# Mutations in a nanobody designed against a bacterial DUF1905 domain-containing protein

## The starting design

The starting design was a nanobody (VHH) modelled against a bacterial DUF1905 domain-containing protein. All structures and binding effects described here were computed rather than measured, and may be mistaken. Residues are numbered sequentially along each chain, not by an antibody scheme.

Target sequence: MKKYKVTGKIKRFPGKGGWFYVELNKKMSEVLRPLVKNRWPALLAASFTLNQTSWKSSIMPIKEGPLFIALPAKIRKCEQLEEGQKVNIEFLLSDNRIF

Starting nanobody sequence: QVQLQESGGGLVQAGGSLRLSCAASGSIDDFNFYTWYRQAPGKQREWVATMIPDVLLYYASSVEGRFTLSRDNAKNTVYLQMNSLKPEDTAVYYCNLYSGGRQYWGQGTQVTVSS

CDR1 lay across target W19. Nanobody D30 formed a salt bridge with target R76, and both D30 and N32 made backbone hydrogen bonds to W19. Nanobody D29 rested against target P72 and A73 and hydrogen-bonded to the backbone of A73 and K74. The ring of F31 met target W19, M60, A70 and P72, while that of F33 met W19, L43, M60 and F99.

A second target tryptophan, W40, was contacted by framework W47 and by T50 and Y58 of CDR2. In the same loop, I52 lay against target W19 and L56 against target K63. From CDR3, Y98 touched target L43 and hydrogen-bonded to target S58, and Q103 reached target F99.

Each design was made from, and compared with, the best one so far, called the parent.

## N32T

The N32T design was predicted to bind far more weakly than the parent. Nanobody N32 had made a backbone hydrogen bond to target W19, but with threonine there the complex could not be modelled reliably. Threonine branches close to the main chain and may have disfavored this CDR1 conformation. The parent was kept.

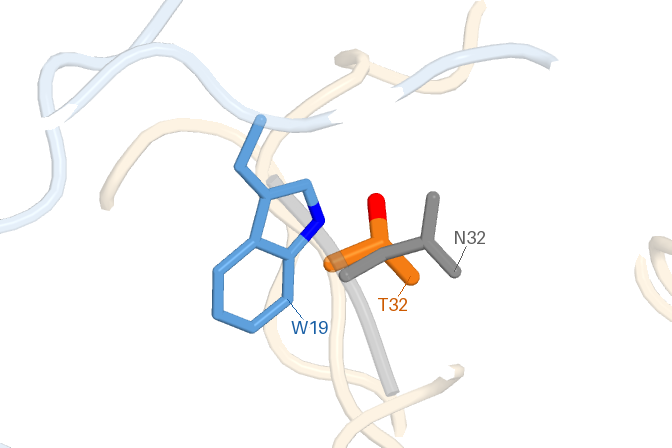
N32T is shown beside target W19, with the old side chain in gray, the new one in orange and target residues in blue. Only one of the repeated predictions is pictured each time, with dashes for its possible hydrogen bonds; the text counts only contacts that most of the models share.

## N32L

With N32L, the modelled interaction became much weaker. No dependable arrangement emerged to show what became of the hydrogen bond to target W19. Leucine lacks threonine's branch near the main chain, so the shared loss of asparagine's amide was a simpler explanation for both results in this parent. The mutation was dropped.

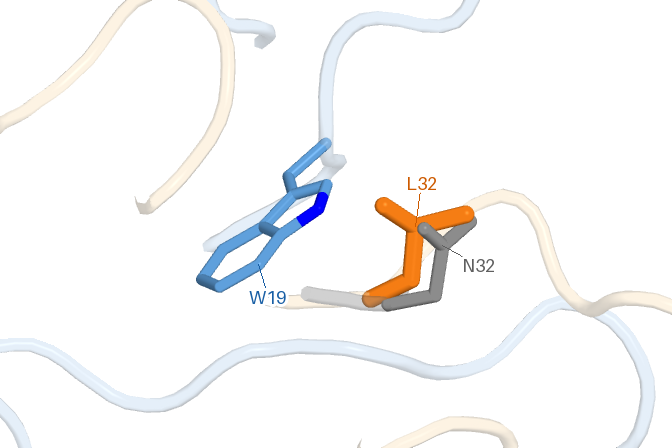
N32L is shown with target W19.

## F31M, N96H and G100K

Together, F31M, N96H and G100K were expected to hurt binding severely. Nanobody F31 had occupied the largely nonpolar patch of target W19, M60, A70 and P72. In CDR3, N96 had only grazed target F99, and G100 had grazed K56, P72 and K74. A new lysine near those target lysines could have been repelled, but the mutant's placement was too uncertain to single out any mutation. None was retained.

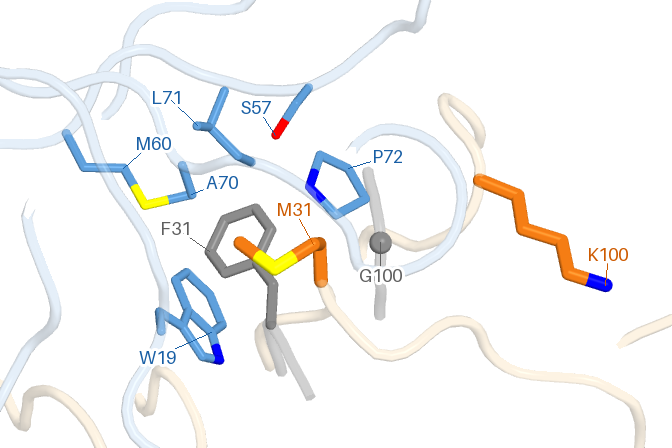
F31M and G100K are shown with target W19, S57, M60, A70, L71 and P72.

## D30P

Predicted binding was far worse with D30P. Proline has neither the charge that paired nanobody D30 with target R76 nor a backbone NH, and its ring constrains the loop. The salt bridge was therefore impossible, and the backbone hydrogen bond to target W19 may also have suffered. No reliable complex was obtained, and aspartate stayed.

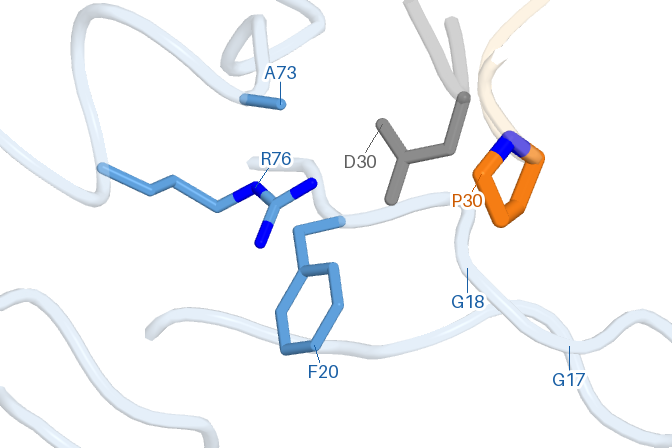
D30P is shown with target G17, G18, F20, A73 and R76.

## F31T, L56M and Y58R

The design combining F31T, L56M and Y58R was predicted to bind more tightly. Nanobody T31 kept contact with target W19 and A70 but gave up M60 and P72. At nanobody position 56, leucine had touched target K63, whereas methionine lay against W40 and P61, nonpolar partners suited to its flexible side chain. R58 replaced tyrosine against target W40, where an arginine can interact favorably with the aromatic ring.

CDR1 also shifted: D30 took over from D29 the contacts with target P72 and A73, including the hydrogen bond to the A73 backbone. The individual contributions could not be separated, and all three mutations passed into the new parent.

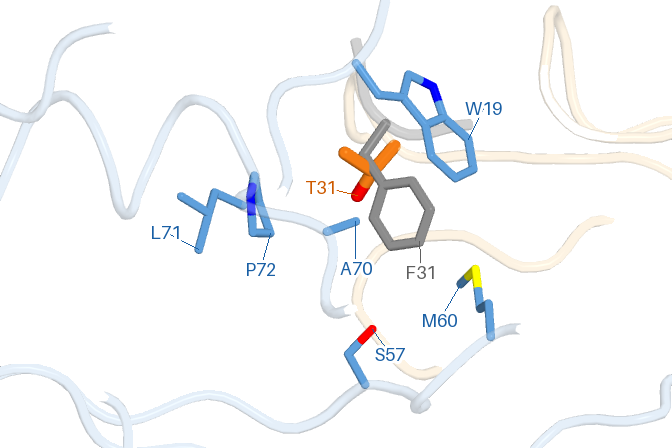
F31T is shown with target W19, S57, M60, A70, L71 and P72.

## D30Y, M56E and Q103Y

Introducing D30Y, M56E and Q103Y made the modelled interaction far weaker. Tyrosine removed the nanobody's charged partner for target R76, and glutamate put a charge where M56 had met target W40 and P61. Nanobody Q103 had no consistent target contact in this parent. Either of the first two mutations could have been costly, but no trustworthy structure was available to distinguish them. The parent remained unchanged.

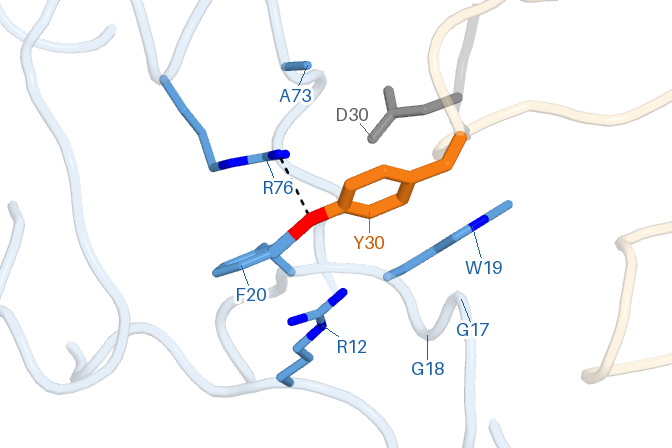
D30Y is shown with target R12, G17, G18, W19, F20, A73 and R76.

## N32T with T31, M56 and R58

In the parent carrying T31, M56 and R58, N32T was predicted to bind more weakly. Nanobody N32 now only brushed target W19, and threonine did the same. Neighboring F33 gained a contact with W19, so the contacts did not account for the decline. The mutation was not adopted.

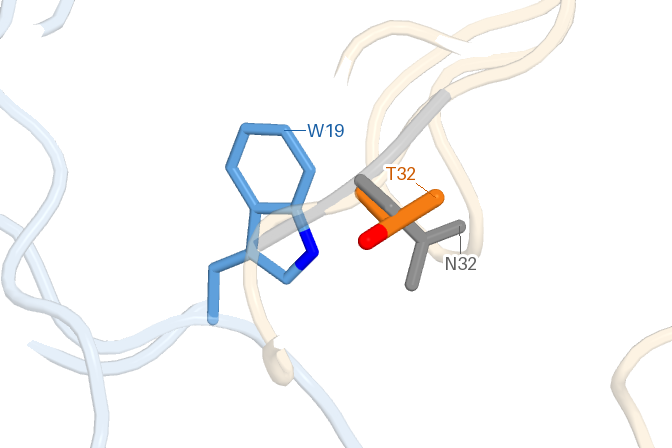
N32T is shown next to target W19.

## G101Y

G101Y was expected to hurt binding. Nanobody G101 had been in marginal contact with target K56, and the tyrosine settled against that lysine. The added contact may have been outweighed by the loss of glycine's backbone freedom in CDR3. Glycine was retained.

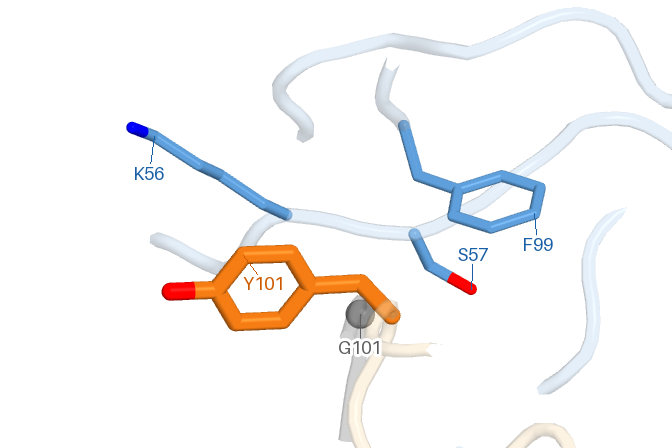
G101Y is shown with target K56, S57 and F99.

## F33L

F33L left predicted binding about the same. Like phenylalanine, leucine lay against target L43 and M60, suggesting that this hydrophobic patch did not require an aromatic ring. Elsewhere, nanobody Y98 gained a hydrogen bond to the backbone of target S57, while nanobody M56 lost contact with target W40. The parent was not replaced.

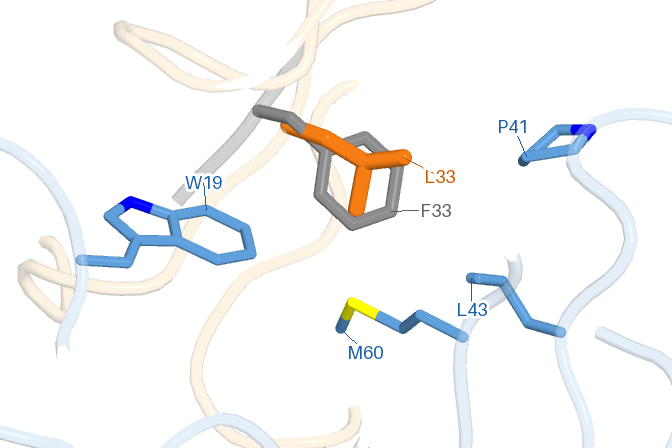
F33L is shown with target W19, P41, L43 and M60.

## D30L, T50F and R58L

The combination of D30L, T50F and R58L was predicted to bind far worse. Nanobody D30 had linked target W19, P72, A73 and R76, while T50 had skimmed target W40 and R58 had rested against it. The mutations removed the salt bridge and reshaped the surface facing W40 at the same time. The resulting complex was too uncertain to interpret, and the design was set aside.

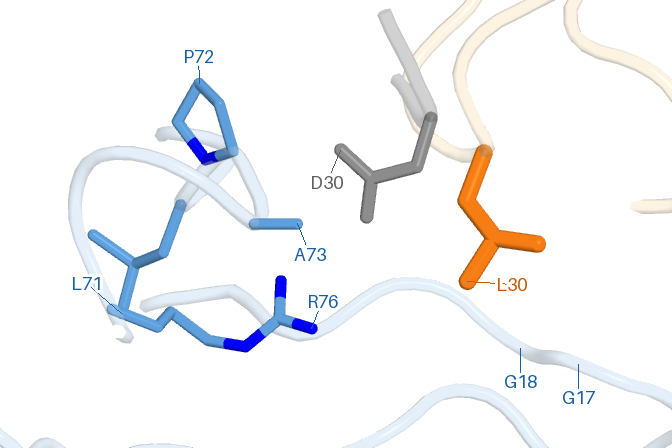
D30L is shown with target G17, G18, L71, P72, A73 and R76.

## I52Y

With I52Y, the modelled interaction was essentially unchanged. Isoleucine had contacted target W19, whereas tyrosine met target W40. Nanobody F33 gained contacts with target W19 and P41, and D29 with target P72, but nanobody V55 lost target F68. The larger ring appeared to redistribute contacts without a net benefit, and I52 was kept.

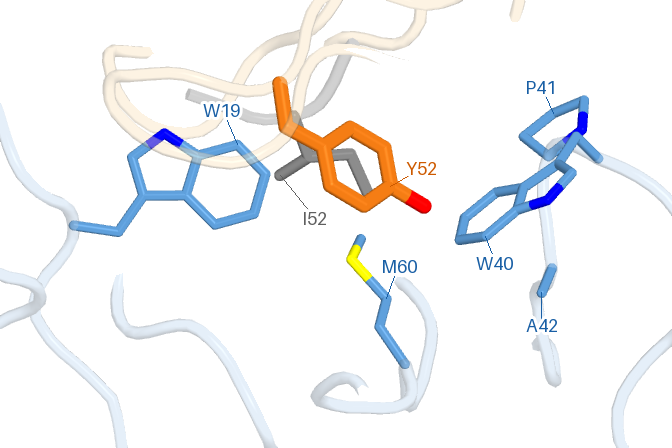
I52Y is shown with target W19, W40, P41, A42 and M60.

## D30L

On its own, D30L was predicted to weaken binding greatly. Leucine is close to aspartate in shape, but its side chain can neither pair with target R76 nor hydrogen-bond to the backbone of target A73. No reliable placement was found. This mutation alone could thus have accounted for the earlier result with T50F and R58L, whose own effects remained unknown. It was discarded.

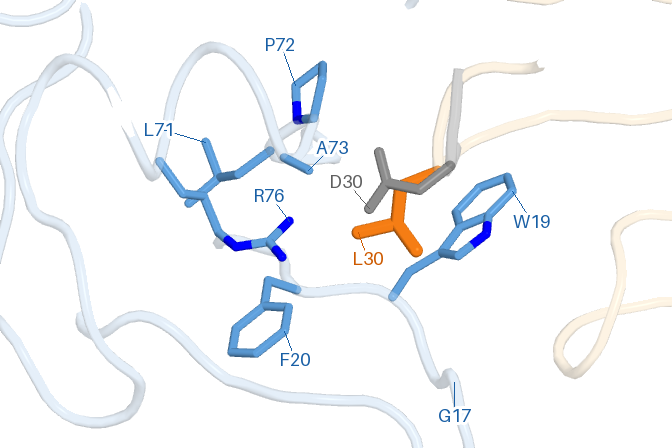
D30L, laid onto the parent's pose, is shown with target G17, W19, F20, L71, P72, A73 and R76.

## T31F, D54G and R58F

A much weaker interaction was modelled for T31F, D54G and R58F together. The first restored the original ring where nanobody T31 met target W19 and A70. Nanobody D54 had lightly touched target F13, P14 and G18, and R58 had lain against target W40. Glycine may have loosened CDR2, or the rings may have fitted poorly, but the mutant gave no dependable structure to decide the matter. None of the three was carried forward.

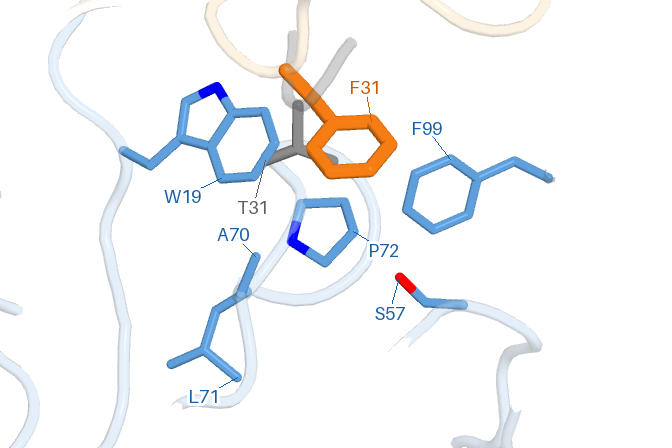
T31F is shown with target W19, S57, A70, L71, P72 and F99.

## D30S

D30S was expected to hurt binding badly. Serine is small and can form hydrogen bonds, but it is uncharged, and the nanobody could no longer be placed with confidence. Together with the proline and leucine results, this suggested that the aspartate carboxylate facing target R76 was the important feature. D30 was retained.

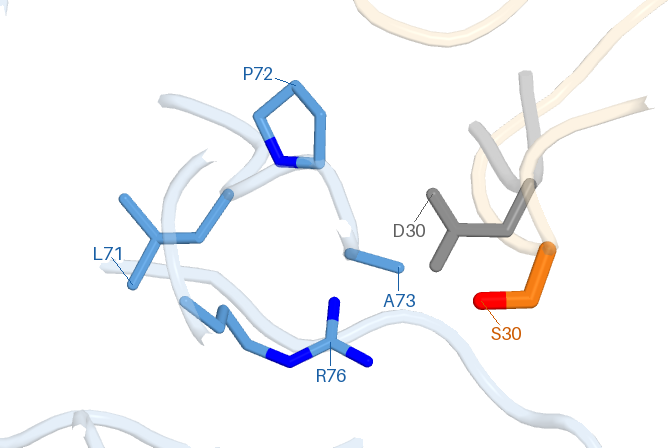
D30S is shown with target L71, P72, A73 and R76.

## D29V

The D29V design was predicted to bind much more weakly. Nanobody D29 had only a glancing contact with target P72, which did not explain so large an effect, and the mutant's position was unresolved. The aspartate may have supported the shape of CDR1 or complemented the nearby positive charge of target K74 and R76. The parent was kept.

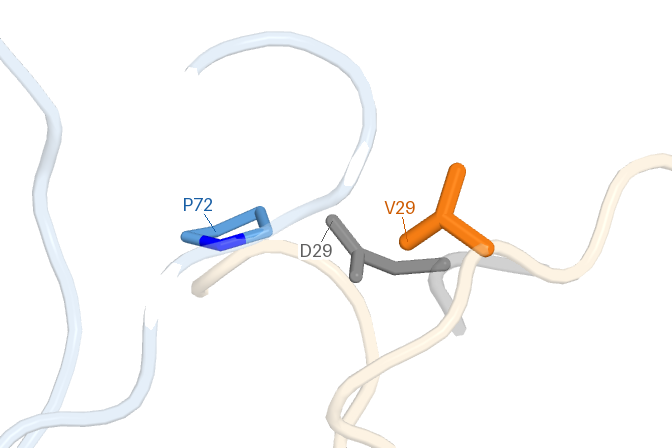
D29V is shown with target P72.

## F33V

F33V was predicted to bind better. Valine preserved phenylalanine's contacts with target L43 and M60, and new ones appeared in CDR2: nanobody T50 with target P41, I52 with target P61, and P53 with target W19. The smaller side chain may have let CDR2 settle closer, an effect not seen with the intermediate-sized leucine. This design became the parent.

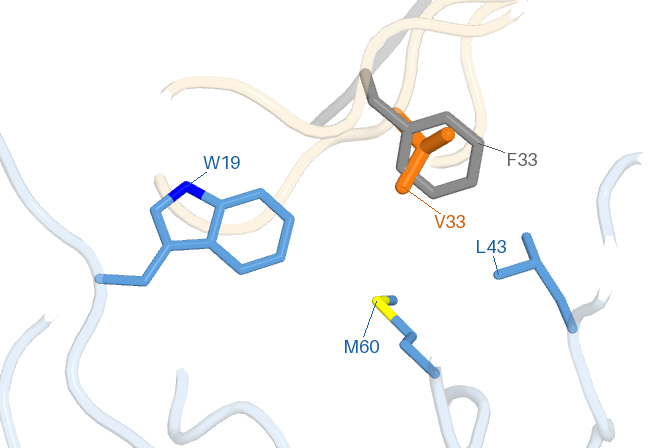
F33V is shown with target W19, L43 and M60.

## N32T with V33

In the parent carrying V33, N32T was expected to help binding. Both asparagine and threonine made only slight contact with target W19, but nanobody I52 gained a contact with target M60. The same mutation had been predicted to hurt in a parent differing only by F33, suggesting an indirect effect that depended on the neighboring side chain. T32 was carried forward.

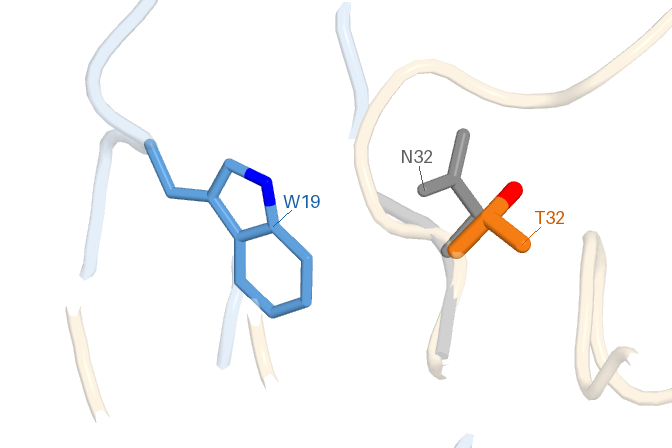
N32T is shown alongside target W19.

## The final design

The best design carried F31T, N32T, F33V, L56M and Y58R. It was predicted to bind far more tightly than the starting nanobody, and its interface was modelled with confidence.

Final nanobody sequence: QVQLQESGGGLVQAGGSLRLSCAASGSIDDTTVYTWYRQAPGKQREWVATMIPDVMLRYASSVEGRFTLSRDNAKNTVYLQMNSLKPEDTAVYYCNLYSGGRQYWGQGTQVTVSS

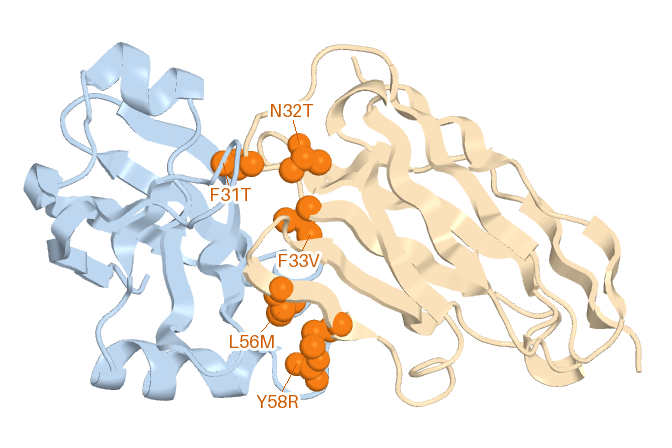
The whole final complex is shown with the target in pale blue, the nanobody in pale orange and the side chains that differ from the start as orange spheres.

## What the predictions favor against this target

The clearest preference was for aspartate at nanobody position 30, pairing with target R76 and hydrogen-bonding to W19 and the A73 backbone. Around this anchor, the predictions favored compact CDR1 side chains: T31 against target W19, A70 and P72, valine at 33 against target L43 and M60, and threonine at 32 once V33 was present.

CDR2 supplied a mostly nonpolar surface. Nanobody I52 met target W19, M60 and P61, P53 met W19, T50 met P41, and V55 met F13, I62 and F68. Target W40 was covered by nanobody W47, M56 and R58, although M56 and R58 were favored only as a set with T31. In CDR3, Y98 combined ring contacts to target L43 and F99 with hydrogen bonds to target S57 and S58, and G101 formed a main-chain hydrogen bond with target K56.

The predictions argued against replacing nanobody D30, putting valine in place of D29, or changing N32 while F33 remained. Added aromatic bulk brought no predicted gain at position 52 and a loss at 101. Overall, they favored an acidic anchor beside a closely fitting hydrophobic surface, with side chains small enough to let the neighboring loops reach the target.